# Changing a nanobody against Campylobacter beta-lactamase

Aspartate is the signature residue of this site on Campylobacter beta-lactamase, recurring across a mostly helical surface alongside glutamates, asparagines and aromatic rings.

Target sequence: MKKIVFLALILSLASGFDIDDYDRGNEALNAGDYATAYEIFYDGCEQKDVLSCEALGDMFVNEEINEQMDSDLKKHSNIELGVSYFMKSCDLGYQNACDDVMSLKDDLNITLPSGVYENAKARYDELFEEFKEQEANKTVEEEESKAKK

Starting nanobody: QVQLVESGGGSVQAGGSLRLSCAASGQKRRLKNMGWFRQAPGKEREGVAALLGSPVSTYYADSVKGRFTVSLDNAKNTVYLQMNSLKPEDTALYYCAASNRGGTILYFLKNPDYWGQGTQVTVSA

Here is the predicted structure of the unmutated complex.
Amino acid sequence: MKKIVFLALILSLASGFDIDDYDRGNEALNAGDYATAYEIFYDGCEQKDVLSCEALGDMFVNEEINEQMDSDLKKHSNIELGVSYFMKSCDLGYQNACDDVMSLKDDLNITLPSGVYENAKARYDELFEEFKEQEANKTVEEEESKAKK
Amino acid sequence: QVQLVESGGGSVQAGGSLRLSCAASGQKRRLKNMGWFRQAPGKEREGVAALLGSPVSTYYADSVKGRFTVSLDNAKNTVYLQMNSLKPEDTALYYCAASNRGGTILYFLKNPDYWGQGTQVTVSA
């Protein structure tokens, strides 16, 4: 009986924003190429990549974006835009971005708009409870598996 | 200037435990990524354990999973490495590392922004 070697044509599927794109954004940041980093993270955030939304918020807070890159700075402060992108990431389920919002008040003593700190905290706690439930379910499954062996 | 100062290294018999500490200072906001690397004599430095953003995003090298636990005390700006069931092959200089920015585990393992000076861990057979 001959085995047929199946040659699969591996197609490079065009996908949306992925982790390699996010890492290119970080490489641009590390090189001080803020225009490239902004474009990458803006595109990722528009595609609901939570890491890119957080990174974009960080770039605003660190004043790495200017009015030529994003004209919203003509009408909004760096902090306002930073908080907006952090909250977008937080709302999409990235717990670290919820913490970023809180850190502006906790670490920098920045006054946040009414309710923003409390909303970030509530979402943070909600995501933490989801994590705890997942870990508890994993432990039960492991104990049941041991008991049956 | 962000500074990372490790402590808690020492000598222990195989099967023992140690707890390493890394205190961060000089940062404006809490650091986003913090973790531990080690370098054994004659080997390349390797990532051991890390917290990526919040505590629920963790990394462990396969060689330490189930034995080591990384944790953070935000009030003290201090990351810990609890090392249990230590083996002679865990003998190394242990470094704390951190970054201002978020990122993937792969990016953090390649390019942390800040390094501590290291603390020696020696595990006798």

Every structure and effect described here is computed by a predictive model, and none is measured. Numbering runs sequentially along each chain, without an antibody scheme.

At the start, the binder's CDR1 forms salt bridges from R29 to target D58 and D100, from R30 to target D99, D106 and D107, and from K32 to target E54 and D100. In CDR2, V56 rests against target F128 and F131. In CDR3, R101 pairs with target E64, while T104 lies on target I19 and Y22. Each variant carries replacements in the binder and is compared with the reference, the best design so far.

Variant 1. The G102N variant is predicted to keep about the affinity of the reference. The CDR3 glycine only grazes target Y22 and N26, whereas asparagine hydrogen-bonds to target E54 and N96 and, through its backbone, to Y22. Binder R101 also gains a salt bridge to target D58. An amide suits these polar neighbours, so the contacts do not explain the lack of progress. The starting design remains the reference.

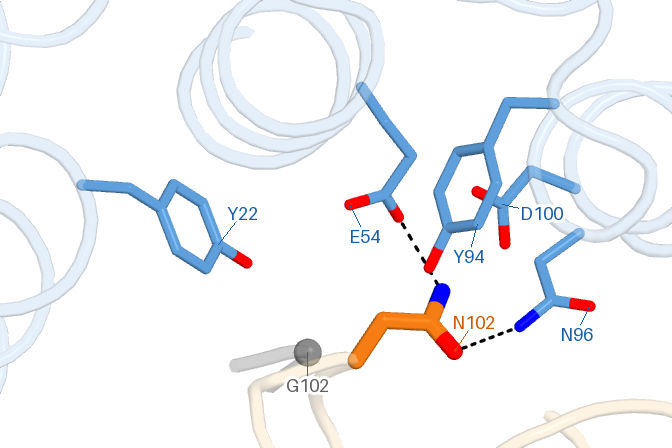
G102N beside target Y22, E54, Y94, N96 and D100, with the old side chain gray, the new one orange and target residues blue. Only one of the repeated predictions is pictured each time, with dashes for its possible hydrogen bonds; the text counts only contacts that most of the models share.

Variant 2. For R29N+P55L+G103R, the predicted effect on binding is strongly unfavorable. In the reference, binder R29 bridges target D58 and D100, P55 in CDR2 brushes target Y124, and the backbone of G103 in CDR3 bonds to target Y22. The variant cannot be placed reliably, so its contacts are unknown. Removing a positive charge from an acidic patch is a plausible cost, but any of the replacements could be responsible, and none is kept.

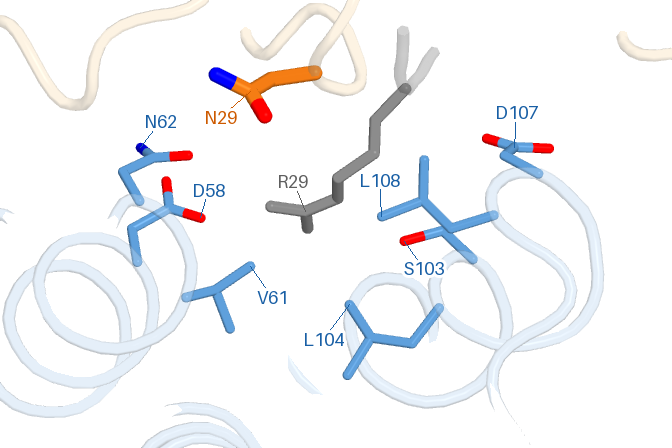
R29N, with the variant laid onto the earlier pose, near target D58, S103, L104, D107 and L108.

Variant 3. If V56T is introduced, binding is expected to stay about the same. Threonine is branched like valine and preserves this CDR2 position's packing against target F128 and F131. Its hydroxyl adds a hydrogen bond to target Q95, which may only repay the cost of taking a polar group out of water. The reference keeps valine.

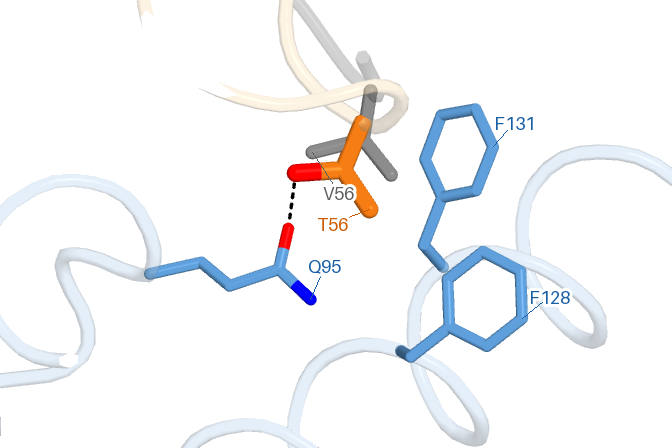
V56T beside target Q95, F128 and F131.

Variant 4. The Y107W replacement seems to help predicted binding. Tyrosine at this CDR3 position lies against target N26, and tryptophan extends the contact to E27. The larger ring system probably covers more of the helix surface. This variant becomes the reference.

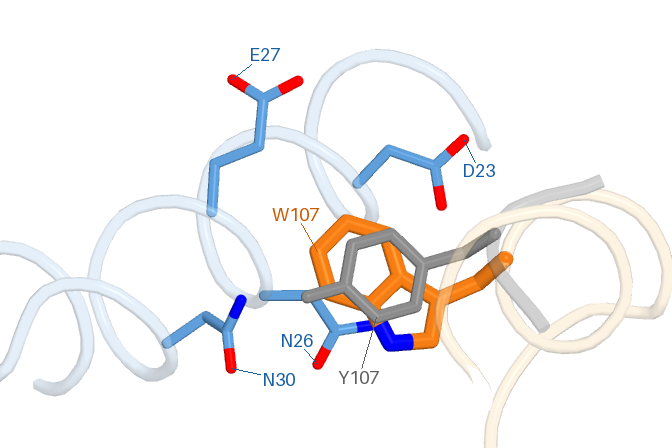
Y107W beside target D23, N26, E27 and N30.

Variant 5. The set S57Y+G102N+G103Y outperforms the reference in the prediction. In CDR2, S57 has no lasting contact, while Y57 reaches target Y94 and N96. In CDR3, glycines that only skim the target give way to N102, which hydrogen-bonds to target E54 and leans on N96, and Y103, which meets target N26. Binder R101 gains a salt bridge to target D58, though R29 lets go of target S103 and L104. Filling unused space is a likely benefit, but no single replacement can take the credit, and G102N alone is neutral in variant 1. All three are carried forward.

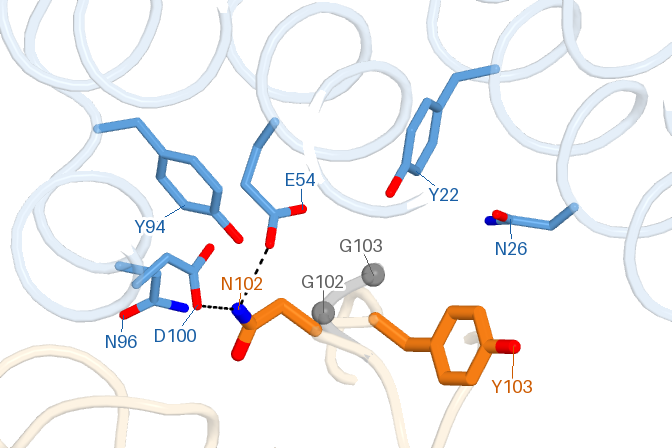
G102N+G103Y among target Y22, N26, E54, Y94, N96 and D100.

Variant 6. With P55F as its only replacement, the binder is predicted to underperform the reference. Proline lightly touches target Y124 and F128, yet the larger phenylalanine finds no stable contact at all. Binder R101 loses its bridge to target D58, while S54 and Y57 pick up target D99 and F131, respectively. The ring apparently cannot settle against the target in this version of CDR2, and the reference stands.

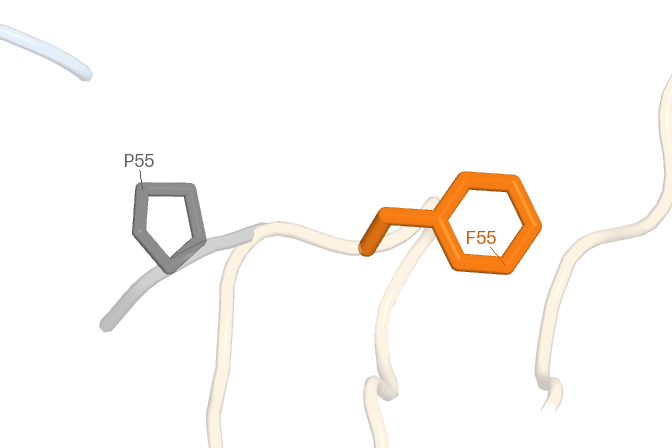
P55F, with the old binder laid onto the new pose and no target residue close enough to draw.

Variant 7. The W107F variant is predicted to lose affinity for the target. Tryptophan covers target D23, N26 and E27, whereas phenylalanine covers N26, E27 and N30. Other contacts are reshuffled: binder K32 gains bridges to target E54 and D58, and R101 loses its bridge to D58. Together with variant 4, this suggests that the helix is better served by a broad indole than by a single ring. W107 stays.

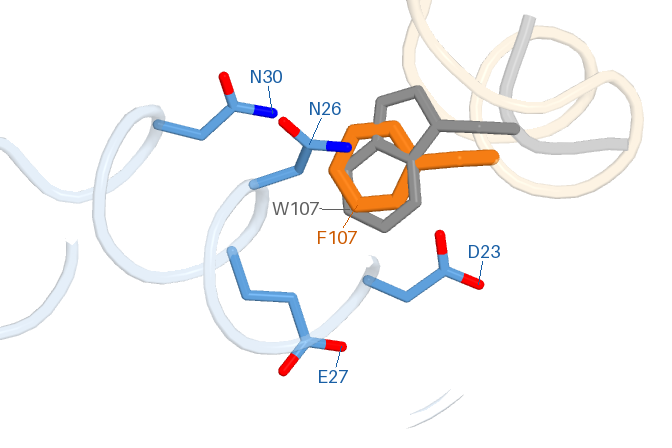
W107F beside target D23, N26, E27 and N30.

Variant 8. When P55F+V56G is evaluated for binding, the computed call is favorable. Glycine gives up valine's packing against target Q95, F128 and F131. F55 takes over those partners and also lies against target Y124 and L127, a largely hydrophobic patch that proline scarcely reaches. Binder R29 regains its hydrogen bond to target S103, Y57 meets target F131, and R101 loses target D58. Only V56G separates this design from variant 6, so glycine probably supplies the room or backbone freedom that the ring needs. The pair enters the reference.

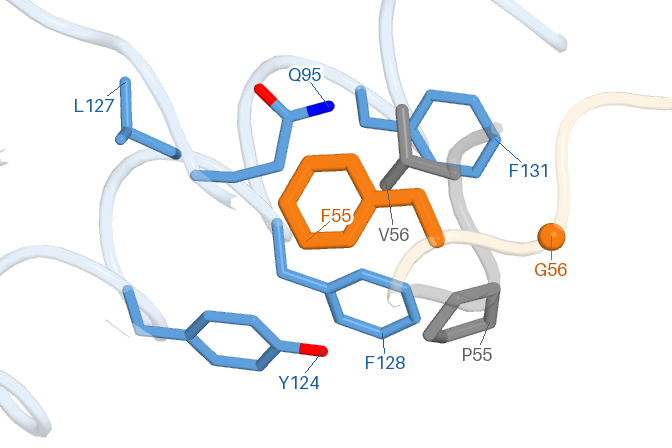
P55F+V56G beside target Q95, Y124, L127, F128 and F131.

Variant 9. If N102S is introduced, the modelled verdict for binding is essentially no change. Serine keeps asparagine's hydrogen bonds to target E54 and N96 and loses only the packing against N96. Either small polar side chain appears to fit here. The reference retains N102.

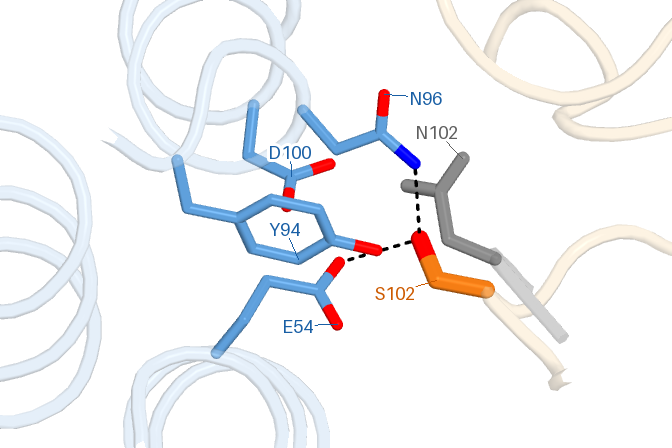
N102S beside target E54, Y94, N96 and D100.

Variant 10. The R30K+N102F change seems to hurt predicted binding badly. In CDR1, lysine keeps the salt bridge to target D99 but loses those to D106 and D107, perhaps because it lacks arginine's broad, forked tip. In CDR3, phenylalanine trades the hydrogen bonds to target E54 and N96 for a backbone bond to Y22, and presses a nonpolar ring against E54, N96 and D100. Both replacements look costly, and their shares cannot be separated. Neither is kept.

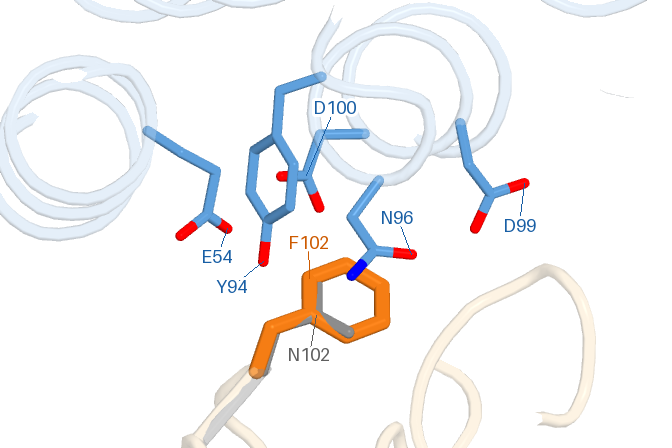
N102F beside target E54, Y94, N96, D99 and D100.

Variant 11. The set K32V+R101E+I105L falls far below the reference in the prediction. In the reference, binder K32 pairs with target D99 and D100, R101 pairs with target E64, and I105 in CDR3 makes no consistent contact. No trustworthy complex emerges for the variant. Removing one positive charge and reversing another would be expected to suit this acidic surface poorly, although that is an inference from the old contacts alone. The set is dropped.

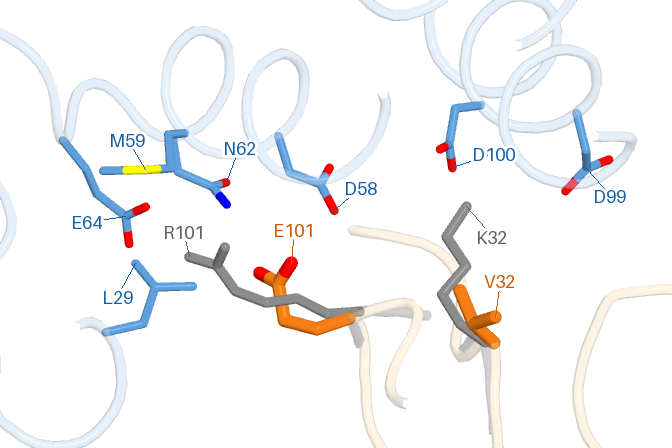
K32V+R101E, with the variant laid onto the earlier pose, near target L29, D58, E64, D99 and D100.

Variant 12. With Y57N+Y103E included, the binder is expected to bind less well than the reference. Y57 rests on target F131 and Y103 on target N26, whereas N57 merely brushes F131 and E103 hardly reaches target Y22. Binder R101 recovers its bridge to target D58. Lost aromatic surface, or an added negative charge near an acidic target, may outweigh that gain. Both tyrosines stay.

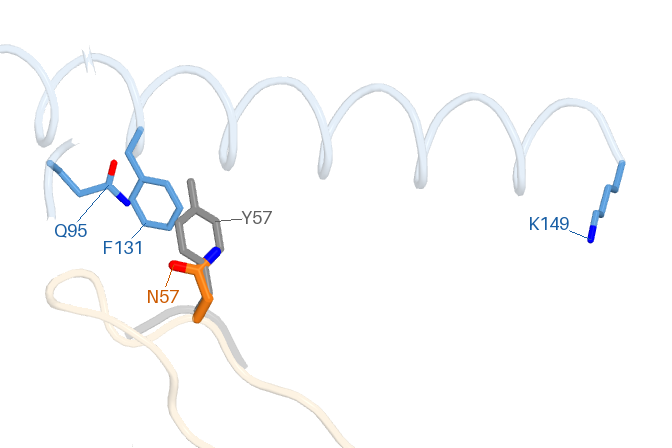
Y57N beside target Q95, F131 and K149.

Variant 13. The F55Y+T58N variant is predicted to lose affinity. Tyrosine at position 55 holds on to target Q95 and F131 but loses Y124, L127 and F128, and binder W107 shifts from target N30 toward D23. Position 58 in CDR2 makes no persistent contact in either form. A hydroxyl that fits poorly in the hydrophobic patch is the likelier cause, though an indirect effect of T58N cannot be excluded. The reference is unchanged.

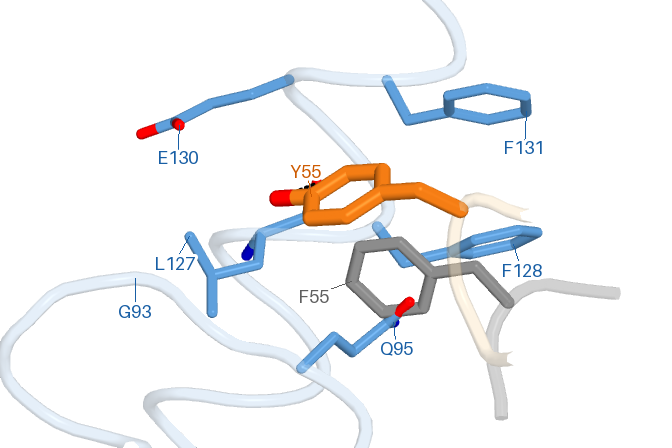
F55Y, with the old binder laid onto the new pose, near target Q95, L127, F128, E130 and F131.

Variant 14. For F55P+N102F+W107Y, the computed call on binding is strongly unfavorable. Proline keeps target Q95, F128 and F131 but gives up Y124 and L127. F102 again loses the hydrogen bonds to target E54 and N96, now touching L51 and bonding through its backbone to Y22. Y107 still lies on target N26 and E27 and hydrogen-bonds to N30. Smaller packing surfaces and a nonpolar ring at a polar position may all contribute, and the set is discarded.

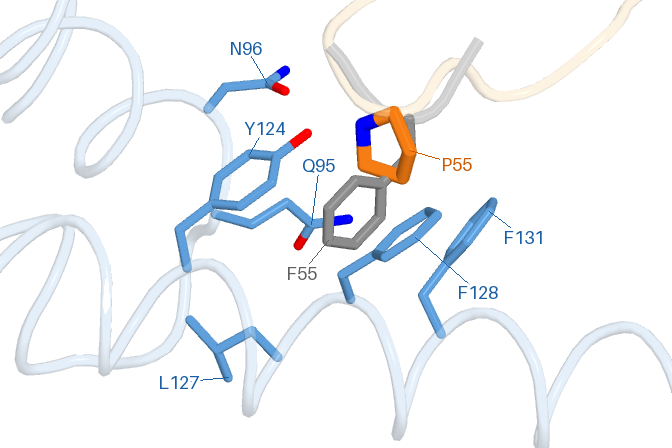
F55P beside target Q95, N96, Y124, L127, F128 and F131.

Variant 15. If N102K+L106R+N111L is introduced, the predicted verdict for binding is severe impairment. Of these CDR3 residues, N102 bonds to target E54 and N96, L106 has no regular partner, and N111 only grazes target N30. The variant's placement is too uncertain to yield contacts, so the cause is unresolved. Lysine may be too long for position 102, and extra positive charge is evidently no guarantee on an acidic site. None of the replacements is kept.

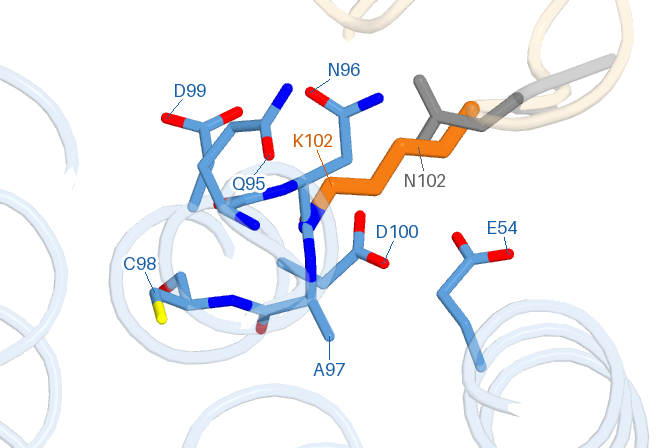
N102K, with the variant laid onto the earlier pose, near target E54, Q95, N96, D99 and D100.

The best design overall is variant 8, which carries P55F+V56G+S57Y+G102N+G103Y+Y107W. It is predicted to bind far better than the start, and its interface is modelled with confidence.

Final nanobody: QVQLVESGGGSVQAGGSLRLSCAASGQKRRLKNMGWFRQAPGKEREGVAALLGSFGYTYYADSVKGRFTVSLDNAKNTVYLQMNSLKPEDTALYYCAASNRNYTILWFLKNPDYWGQGTQVTVSA

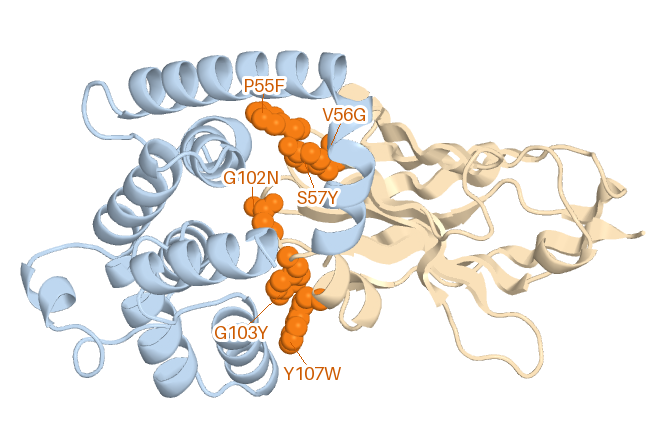
The whole final complex, with the target pale blue, the binder pale orange and the side chains that differ from the start as orange spheres.

The predictions favor a binder that meets the target's acids with well-placed positive charges: R29 at target D58 and D100, R30 at target D99, D106 and D107, K32 at target D99 and D100, and R101 at target E64. Around these salt bridges they favor aromatic packing. In CDR2, this means F55 against target Y124, L127, F128 and F131, with glycine at position 56 and Y57 alongside. In CDR3, it means W107 and Y103 on the helix around target N26, with T104 retained against target I19 and Y22. Binder position 102 accepts a small polar side chain, asparagine or serine, facing target E54 and N96.

The predictions argue against a single ring at binder position 107 and against F55 while V56 remains. With less certainty, because these replacements come in combinations, they also argue against altering the basic residues, placing a bulky side chain at 102, adding a hydroxyl to F55, or exchanging the tyrosines at 57 and 103 for smaller polar or acidic residues.